# Side-chain changes in a minibinder against a DUF86 domain-containing protein

The target is a DUF86 domain-containing protein from Cytophagales.

Target sequence: MTPGEDLVHLQNIAQNILEIEGYLQEVDDYDNFTTDEADRAMIYDLLGQIGVAASLLSDDFKNQYEEIDFRVLESLRNAAYNEEMEIYHHPVWHIISKDLPYIREKIFDVKTKLEEQMDIEGGNTI

Starting binder sequence: SKLINFKSEQEIESYIARDAADIFDVAAAFKKGLLTDEDIKADIASFEDSIAELKLNFDQFSDENKKSAEVAIELYKMVIAQMKAKLQ

Predicted starting complex, target first:
């Protein structure tokens, strides 16, 4: 029903990932993640926005691009909800430091493909 | 539970990320009161299976991923205990 809407959500996910990576230049290990409360709060907010955007993707889109683990992305909304317990910081750090860079590559590949498809189907770009 | 033939360190890291995702989803639903007693029983059984699977595959993990798996197991156990307390 809304392929253009799915691309917008994917573009939002990609932008939020880039913003998190900006914070990670300063928050560069788990100890800094646990102690820098202000930057951690910003990272959790951006993760929440990724989770919301992933939840708005259509089922058809998520089925077509199974190489992206949308369930992990969707769960990030709930990771922000559970921030009050310190033990959750470790699995969140695992996701952002180890799994998210892999998911990022897949997201950018799909995003580029869809942007090229929209150009072809719309005829000439202006 | 089964022994998984992981093809790369990234597959292990993604596997552990999926455990964290499952914990977050169920813990949030439980805290919000959204789970029926039958949902709680099913989630306890599913979490117990996840713990068993992490333990079965534990020797394949790097030292860093063993630490992540141990934290995941502790989180599973903590949520199971909370859910069991609700059922009495």
């Amino acid at each position: 029903m809304t392929p253009g809407e799915d691309l917008v959500h994917l573009q939002n996910i990609a932008q939020n990932i880039l913003e998190i990576e900006g914070y990670l230049q300063e928050v560069d290990d788990y100890d800094n993640f646990t102690t820098d409360e202000a930057d951690r709060a910003m990272i959790y907010d951006l993760l929440g926005q990724i989770g919301v955007a992933a939840s708005l993707l259509s089922d058809d889109f998520k089925n077509q691009y199974e190489e992206i683990d949308f369930r992990v992305l969707e769960s990030l909304r709930n990771a922000a909800y559970n921030e009050e317990m310190e033990i959750y910081h470790h699995p969140v750090w695992h996701i952002i430091s180890k799994d998210l860079p892999y998911i990022r590559e897949k997201i950018f590949d799909v995003k580029t493909k869809l942007e090229e498809q929209m150009d072809i189907e719309g005829g000439n770009t202006i | 539970s089964k022994l998984i033939n992981f093809k790369s360190e990234q597959e292990i890291e993604s596997y552990i990320a999926r455990d964290a995702a499952d914990i977050f989803d169920v813990a949030a639903a439980f805290k919000k009161g959204l789970l029926t007693d039958e949902d709680i029983k099913a989630d306890i059984a599913s979490f117990e299976d996840s713990i068993a699977e992490l333990k079965l595959n534990f020797d394949q993990f790097s030292d860093e991923n063993k630490k992540s798996a141990e934290v995941a197991i502790e989180l599973y156990k903590m949520v199971i205990a909370q859910m069991k307390a609700k059922l009495q």

All structures and effects described here are computed predictions, not measurements, and real binding may differ.

## p.Glu64Gln

Binder Glu64, in helix 3, forms a salt bridge with target Lys98. Replacing it with glutamine is predicted to be strongly deleterious, and the variant has no reliable binding mode. Glutamine is similar in size but neutral, suggesting that the charge matters.

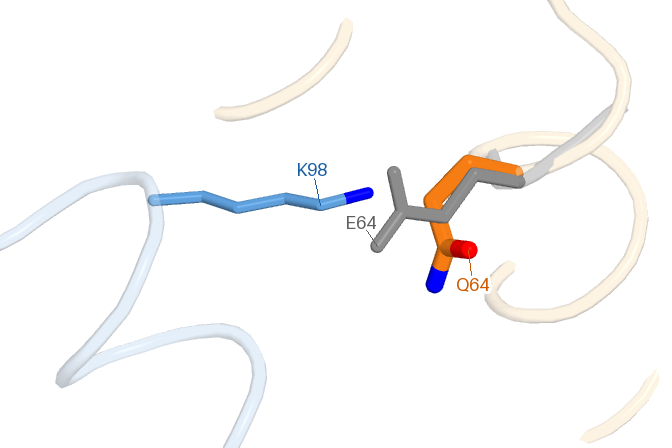
The p.Glu64Gln variant on the parent's pose near Lys98, with the old side chain gray, the new one orange and target residues blue. Each close-up shows one of several predicted models, with close polar atoms joined by dashes; the text counts only contacts that most of the models share.

## p.Arg18Ile

Isoleucine replaces binder Arg18, which pairs with Asp69 in a target loop from helix 1. Predicted affinity falls sharply. The binder cannot be placed with confidence, probably because a short hydrocarbon side chain cannot replace the salt bridge.

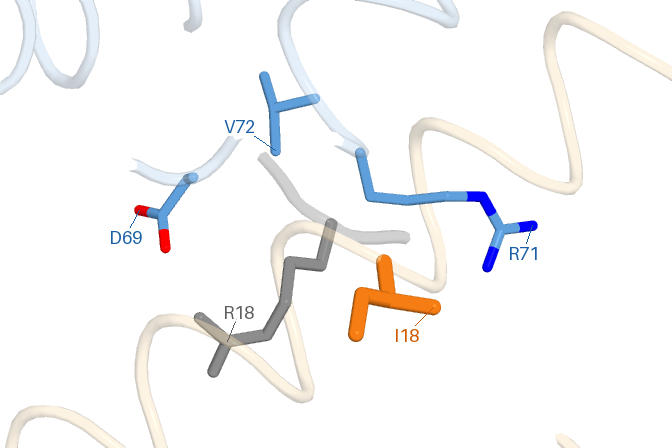
The p.Arg18Ile change with target Asp69, Arg71 and Val72.

## p.Ala17Phe

Binder Ala17, in helix 1, rests against target Asp99. Phenylalanine here is predicted to be highly deleterious. The ring reaches target His90, Pro91 and His94, and binder Gln10 gains a hydrogen bond to target Tyr102. However, binder Glu13 and Glu64 lose their packing against target Lys98, as does binder Ile16 against His94. The added bulk appears to displace neighboring contacts.

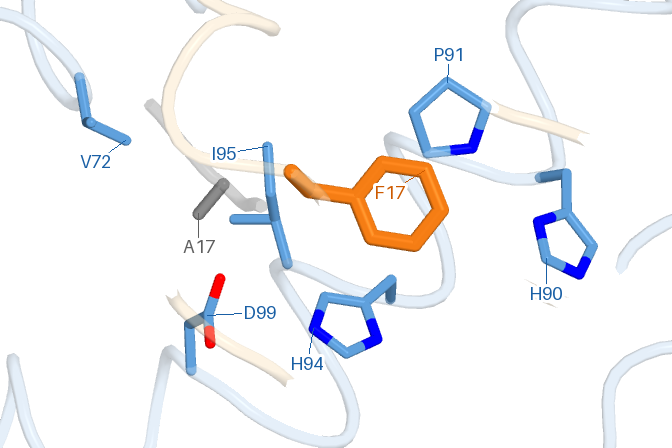
The p.Ala17Phe change with target Val72, His90, Pro91, His94, Ile95 and Asp99.

## p.Ala17Val + p.Lys32Ile + p.Leu75Phe

In the parent, still the starting design, Ala17 touches target Asp99, Lys32 lies against target Tyr81, and Leu75 meets target Ile87, Tyr88 and Pro91. Together the changes bring a large fall in predicted affinity. No dependable complex emerges. Crowding at binder position 17 is plausible, but no single change can be blamed.

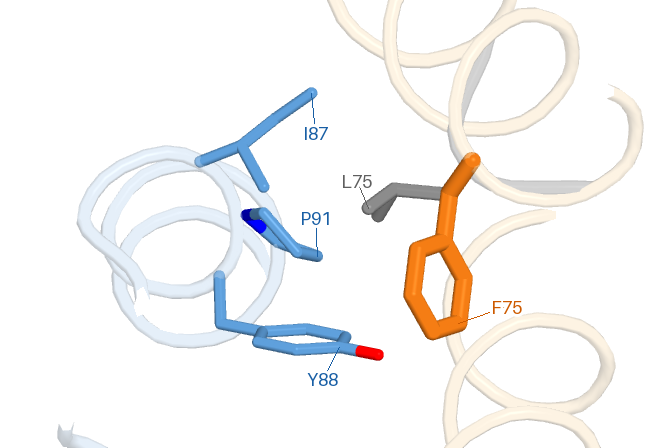
The p.Leu75Phe change, overlaid on the parent's pose, with target Ile87, Tyr88 and Pro91.

## p.Ala21His

Histidine replaces binder Ala21, which sits against target Val72 in helix 1. The predicted effect is severely deleterious, leaving the binder's position uncertain. A bulky, polar ring probably does not fit this close hydrophobic contact.

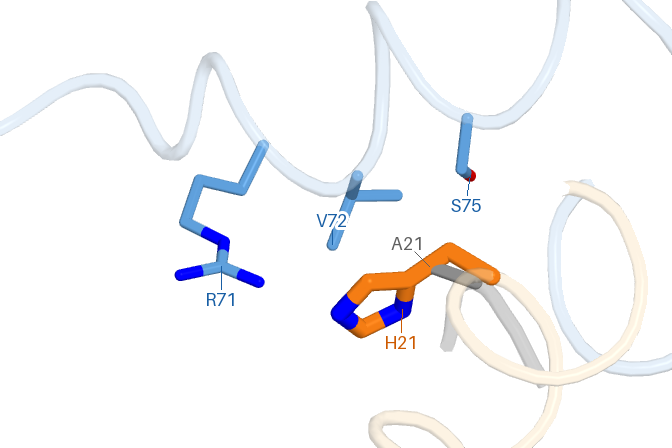
The p.Ala21His change with target Arg71, Val72 and Ser75.

## p.Asn65Tyr

Binder Asn65, in helix 3, hydrogen-bonds to target Lys98. With tyrosine, predicted affinity falls steeply and no convincing pose is found. The larger residue may both lose that bond and disturb the adjacent salt bridge.

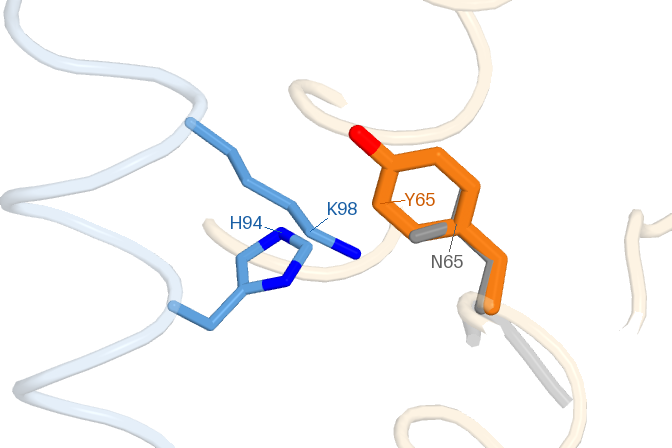
The p.Asn65Tyr variant on the parent's pose, with target His94 and Lys98.

## p.Asp19Asn

Binder Asp19, in helix 1, has no consistent target contact. Its change to asparagine is predicted to be beneficial, and this variant becomes the parent. Asn19 also lacks a stable partner, although binder Phe24 now touches target Ser75 and binder Glu74 touches target Ile87. Removing a negative charge may help indirectly; the contacts do not establish why.

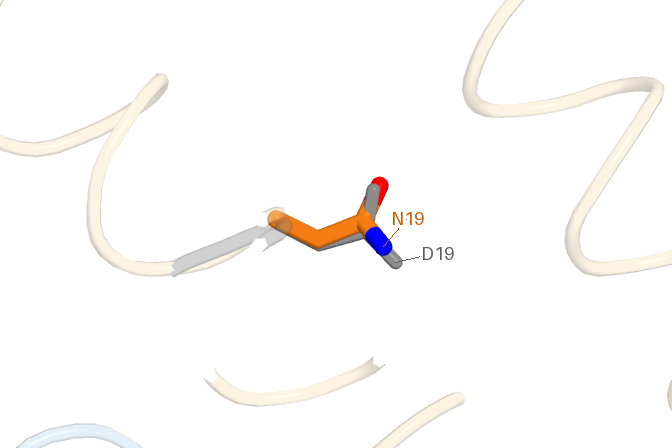
The p.Asp19Asn change, with no target residue close enough to draw.

## p.Glu13Arg + p.Ile23Val + p.Phe24Tyr

All three positions lie in binder helix 1. Glu13 contacts target His94 and Lys98, Ile23 grazes target Tyr88, and Phe24 fills a pocket of target Ser75, Asn78, Ala79, Tyr88, Pro91, Val92 and Ile95. The combination is predicted to be strongly deleterious and yields no trustworthy pose. Binder Arg13 could repel target Lys98, but its effect is not isolated.

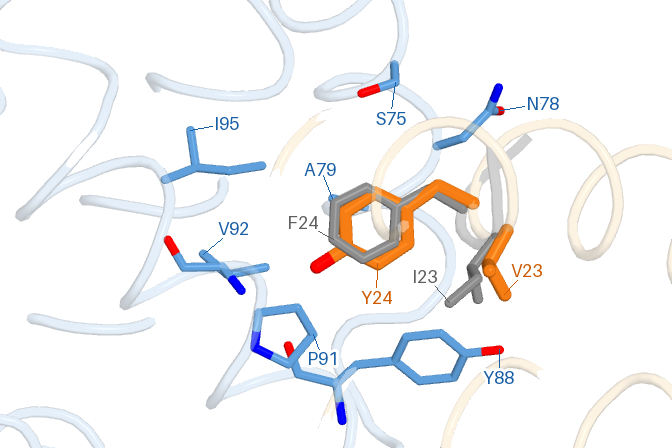
The p.Phe24Tyr and p.Ile23Val changes, overlaid on the parent's pose, with target Ser75, Asn78, Ala79, Tyr88, Pro91, Val92 and Ile95.

## p.Phe24Tyr

This change alone adds a hydroxyl to the binder ring occupying that largely hydrophobic pocket. Predicted affinity falls. Tyr24 hydrogen-bonds to the backbone of target Tyr88 and Val92 but loses target Ser75 and Ile95, while binder Val71 gains target Pro91. The new bonds apparently do not repay the burial of a polar group and the altered fit.

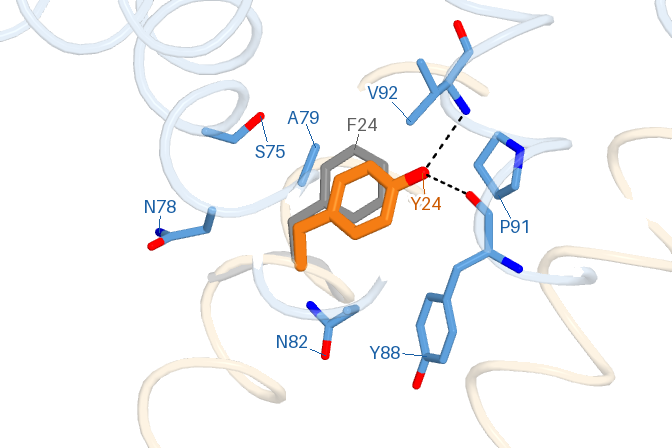
The p.Phe24Tyr change with target Ser75, Asn78, Ala79, Asn82, Tyr88, Pro91 and Val92.

## p.Asp25Gly

Binder Asp25, in helix 1, touches target Ser75 and hydrogen-bonds to target Asn78. Glycine causes a large drop in predicted affinity. The binder adopts another pose, with Gly25 only brushing target Asn78, Asn82 and Tyr88. Losing the hydrogen bond and loosening the helix may both contribute.

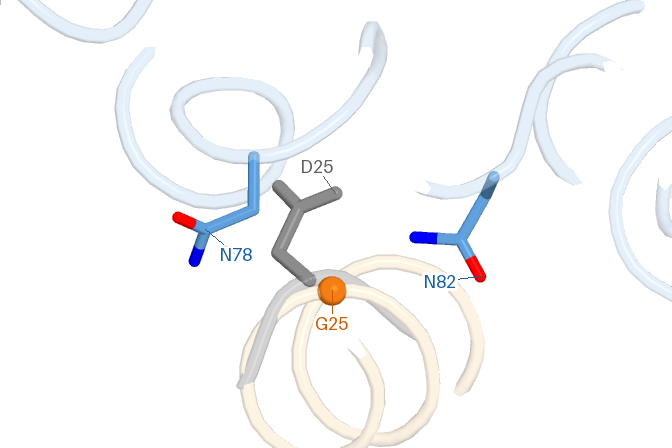
The p.Asp25Gly change with target Asn78 and Asn82, the parent overlaid on the new pose.

## p.Glu74Arg

Arginine reverses the charge of binder Glu74, which leans on target Ile87 from helix 3. This is predicted to be highly deleterious. The binder docks differently, and Arg74 finds no lasting partner. The lost contact alone hardly explains so large an effect.

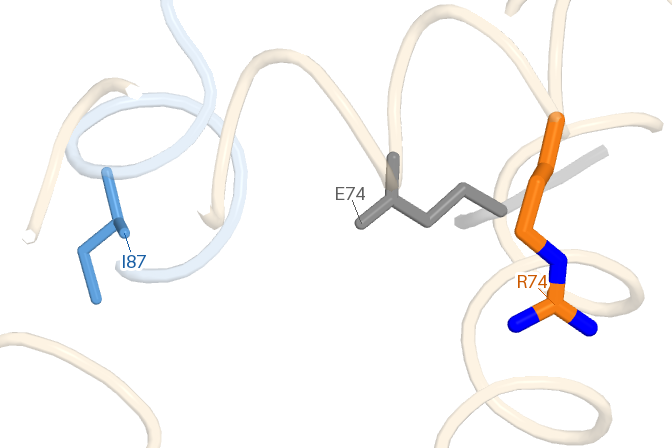
The p.Glu74Arg change with target Ile87.

## p.Phe24Pro

Proline replaces binder Phe24, the ring seated between target Ala79, Tyr88, Pro91 and their neighbors. Predicted affinity falls drastically, and the pose is unresolved. Proline likely leaves the pocket empty and disrupts the backbone hydrogen bonding of helix 1.

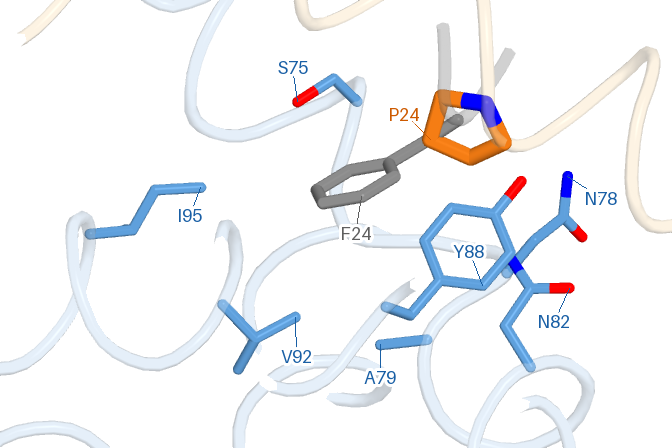
The p.Phe24Pro change with target Ser75, Asn78, Ala79, Asn82, Tyr88, Val92 and Ile95.

## p.Glu13Asp

Binder Glu13 packs against target His94 and Lys98 and has a backbone hydrogen bond with His94. On shortening it to aspartate, predicted affinity rises, and the variant is the new parent. Asp13 retains the hydrogen bond and the Lys98 contact but no longer packs against His94. A shorter acid may fit more easily here, though no added contact accounts for the gain.

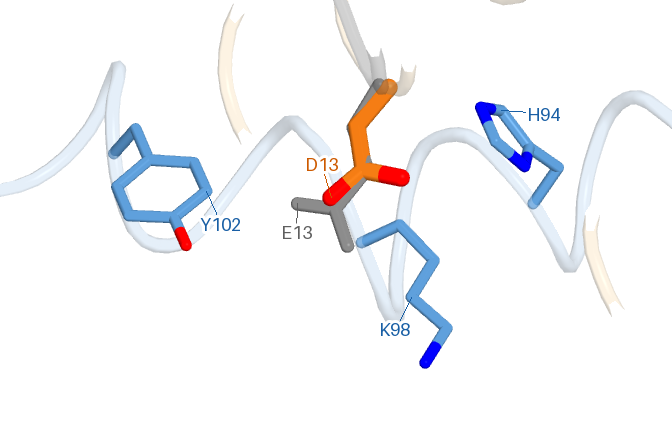
The p.Glu13Asp change with target His94, Lys98 and Tyr102.

## p.Ala20Phe + p.Asp39Glu + p.Asp49Glu

Binder Ala20, in helix 1, only just reaches target Pro91 and Ile95; Asp39 and Asp49, in helix 2, make no regular target contact. The set is predicted to be beneficial, and all three changes pass into the parent.

Binder Phe20 packs against target Pro91 and His94, while both glutamates remain without partners. Binder Ser68 gains a hydrogen bond to target His90 and packing against His94, and binder Val71 gains Pro91. Binder Ala17 and Phe24 lose target Val72 and Val92, respectively. The ring plausibly fills spare space, but its contribution cannot be separated from the helix 2 changes.

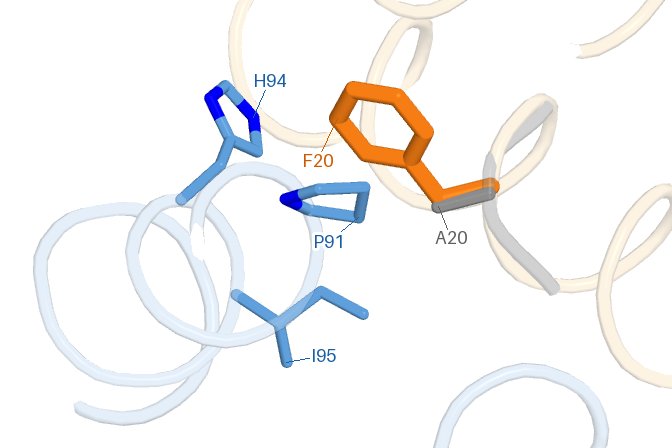
The p.Ala20Phe change with target Pro91, His94 and Ile95.

## p.Phe20Trp

Tryptophan enlarges the binder ring lying against target Pro91 and His94. The change is predicted to be strongly deleterious. Trp20 adds contacts with target His90 and Ile95, but binder Asp13 loses target His94 and Lys98 and approaches the like-charged target Asp99. Binder Ser14 also loses its hydrogen bond to Asp99. The larger ring probably pushes this polar network out of alignment.

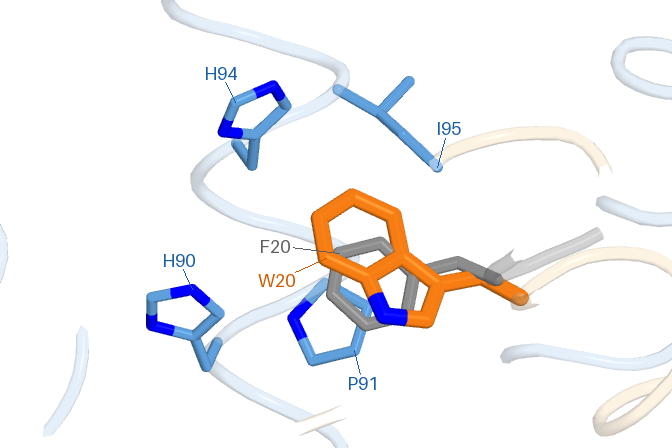
The p.Phe20Trp change with target His90, Pro91, His94 and Ile95.

## p.Asp13Glu + p.Asp25Phe + p.Glu64Gln

In the parent, Asp13 contacts target His94 and Lys98, Asp25 contacts target Ser75 and Asn78, and Glu64 pairs with Lys98. Predicted affinity falls far below the parent's. Binder Glu13 and Gln64 have no firm contacts. Binder Phe25 meets target Leu76, Asn82, Tyr88 and Val92, while binder Phe24 loses target Asn78, Ala79 and Ile95. The rings may compete for the pocket, although p.Glu64Gln alone is already predicted to be very costly in the starting design.

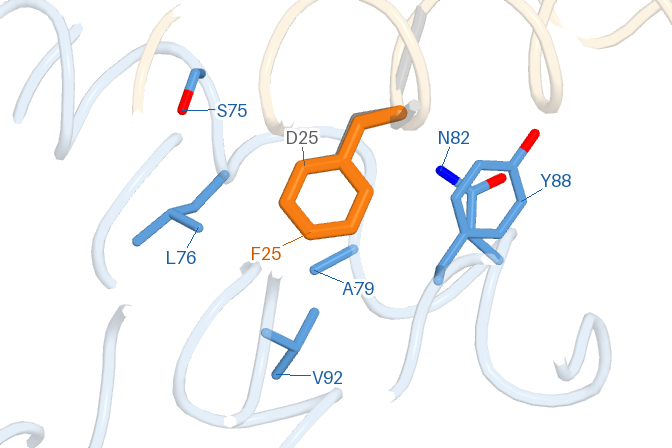
The p.Asp25Phe change with target Ser75, Leu76, Ala79, Asn82, Tyr88 and Val92, the parent overlaid on the new pose.

## p.Asp13Ala

Alanine removes the carboxylate of binder Asp13, which adjoins target His94 and Lys98. The predicted effect is severely deleterious. The binder shifts to a different pose, where Ala13 has no sustained target contact. An acid near Lys98 likely helps orient helix 1.

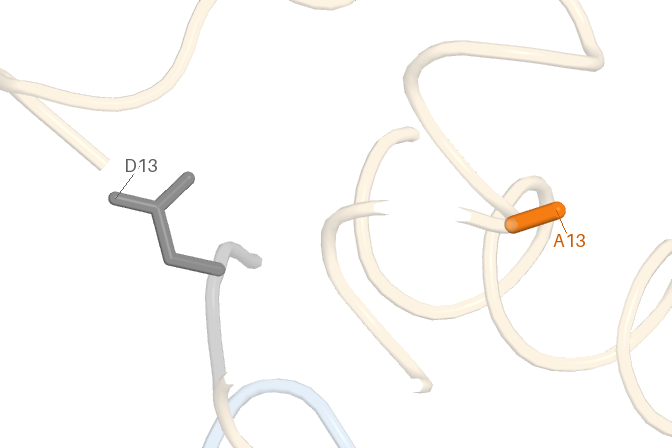
The p.Asp13Ala change, with the parent overlaid on the new pose and no target residue close enough to draw.

## p.Gln10His + p.Phe24Tyr + p.Leu75Arg

Binder Gln10 touches target Tyr102, Phe24 occupies the pocket, and Leu75 touches target Ile87. This variant is predicted to be deleterious. His10 keeps its contact, but Arg75 merely skims target Asn82, Met85 and Tyr88, and binder Lys67 loses target His90. Tyr24 hydrogen-bonds to the target Val92 backbone and packs only against target Ala79 and Asn82. Polar groups probably suit this hydrophobic region poorly, though the individual effects are unresolved.

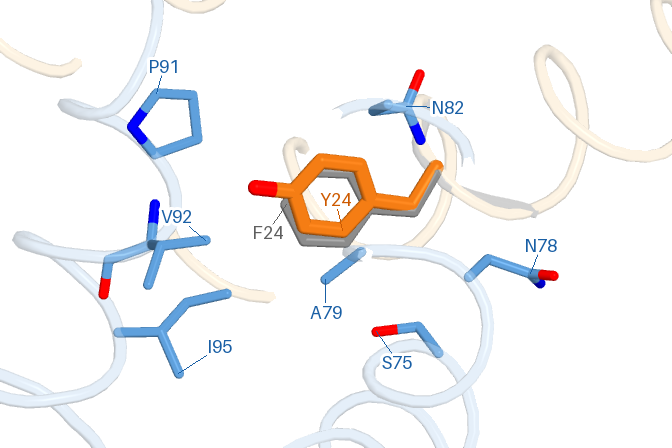
The p.Phe24Tyr change with target Ser75, Asn78, Ala79, Asn82, Pro91, Val92 and Ile95.

## Final design and target preferences

The best design carries p.Glu13Asp + p.Asp19Asn + p.Ala20Phe + p.Asp39Glu + p.Asp49Glu. Its interface is modelled with confidence, and its predicted affinity is far above that of the starting design.

Final binder sequence: SKLINFKSEQEIDSYIARNFADIFDVAAAFKKGLLTDEEIKADIASFEESIAELKLNFDQFSDENKKSAEVAIELYKMVIAQMKAKLQ

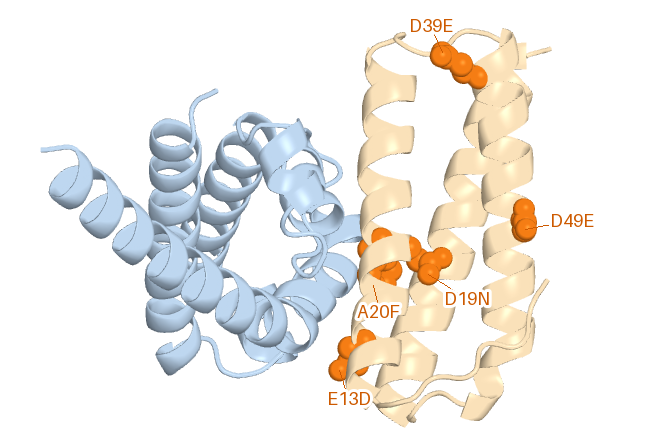
The final complex, with the target pale blue, the binder pale orange and side chains that differ from the start as orange spheres.

The predictions favor a hydrophobic core formed by binder helices 1 and 3. Phenylalanine suits binder position 24, in the pocket around target Ala79, Tyr88, Pro91 and Ile95, and outperforms tryptophan at position 20, against target Pro91 and His94. Alanine is favored at binder positions 17 and 21, which closely approach target Asp99 and Val72.

Around this core, the predictions favor matched polar partners: binder Asp13 and Glu64 beside target Lys98, binder Arg18 opposite target Asp69, and binder Asp25 bonding to target Asn78. Binder Asn19, Asn65 and Glu74 also appear worth keeping, for less certain reasons.

They disfavor removing those charges, enlarging the alanines, or placing tyrosine or proline at binder position 24. Extra contacts from a larger side chain are not expected to help when they displace the polar contacts around target His94, Lys98 and Asp99.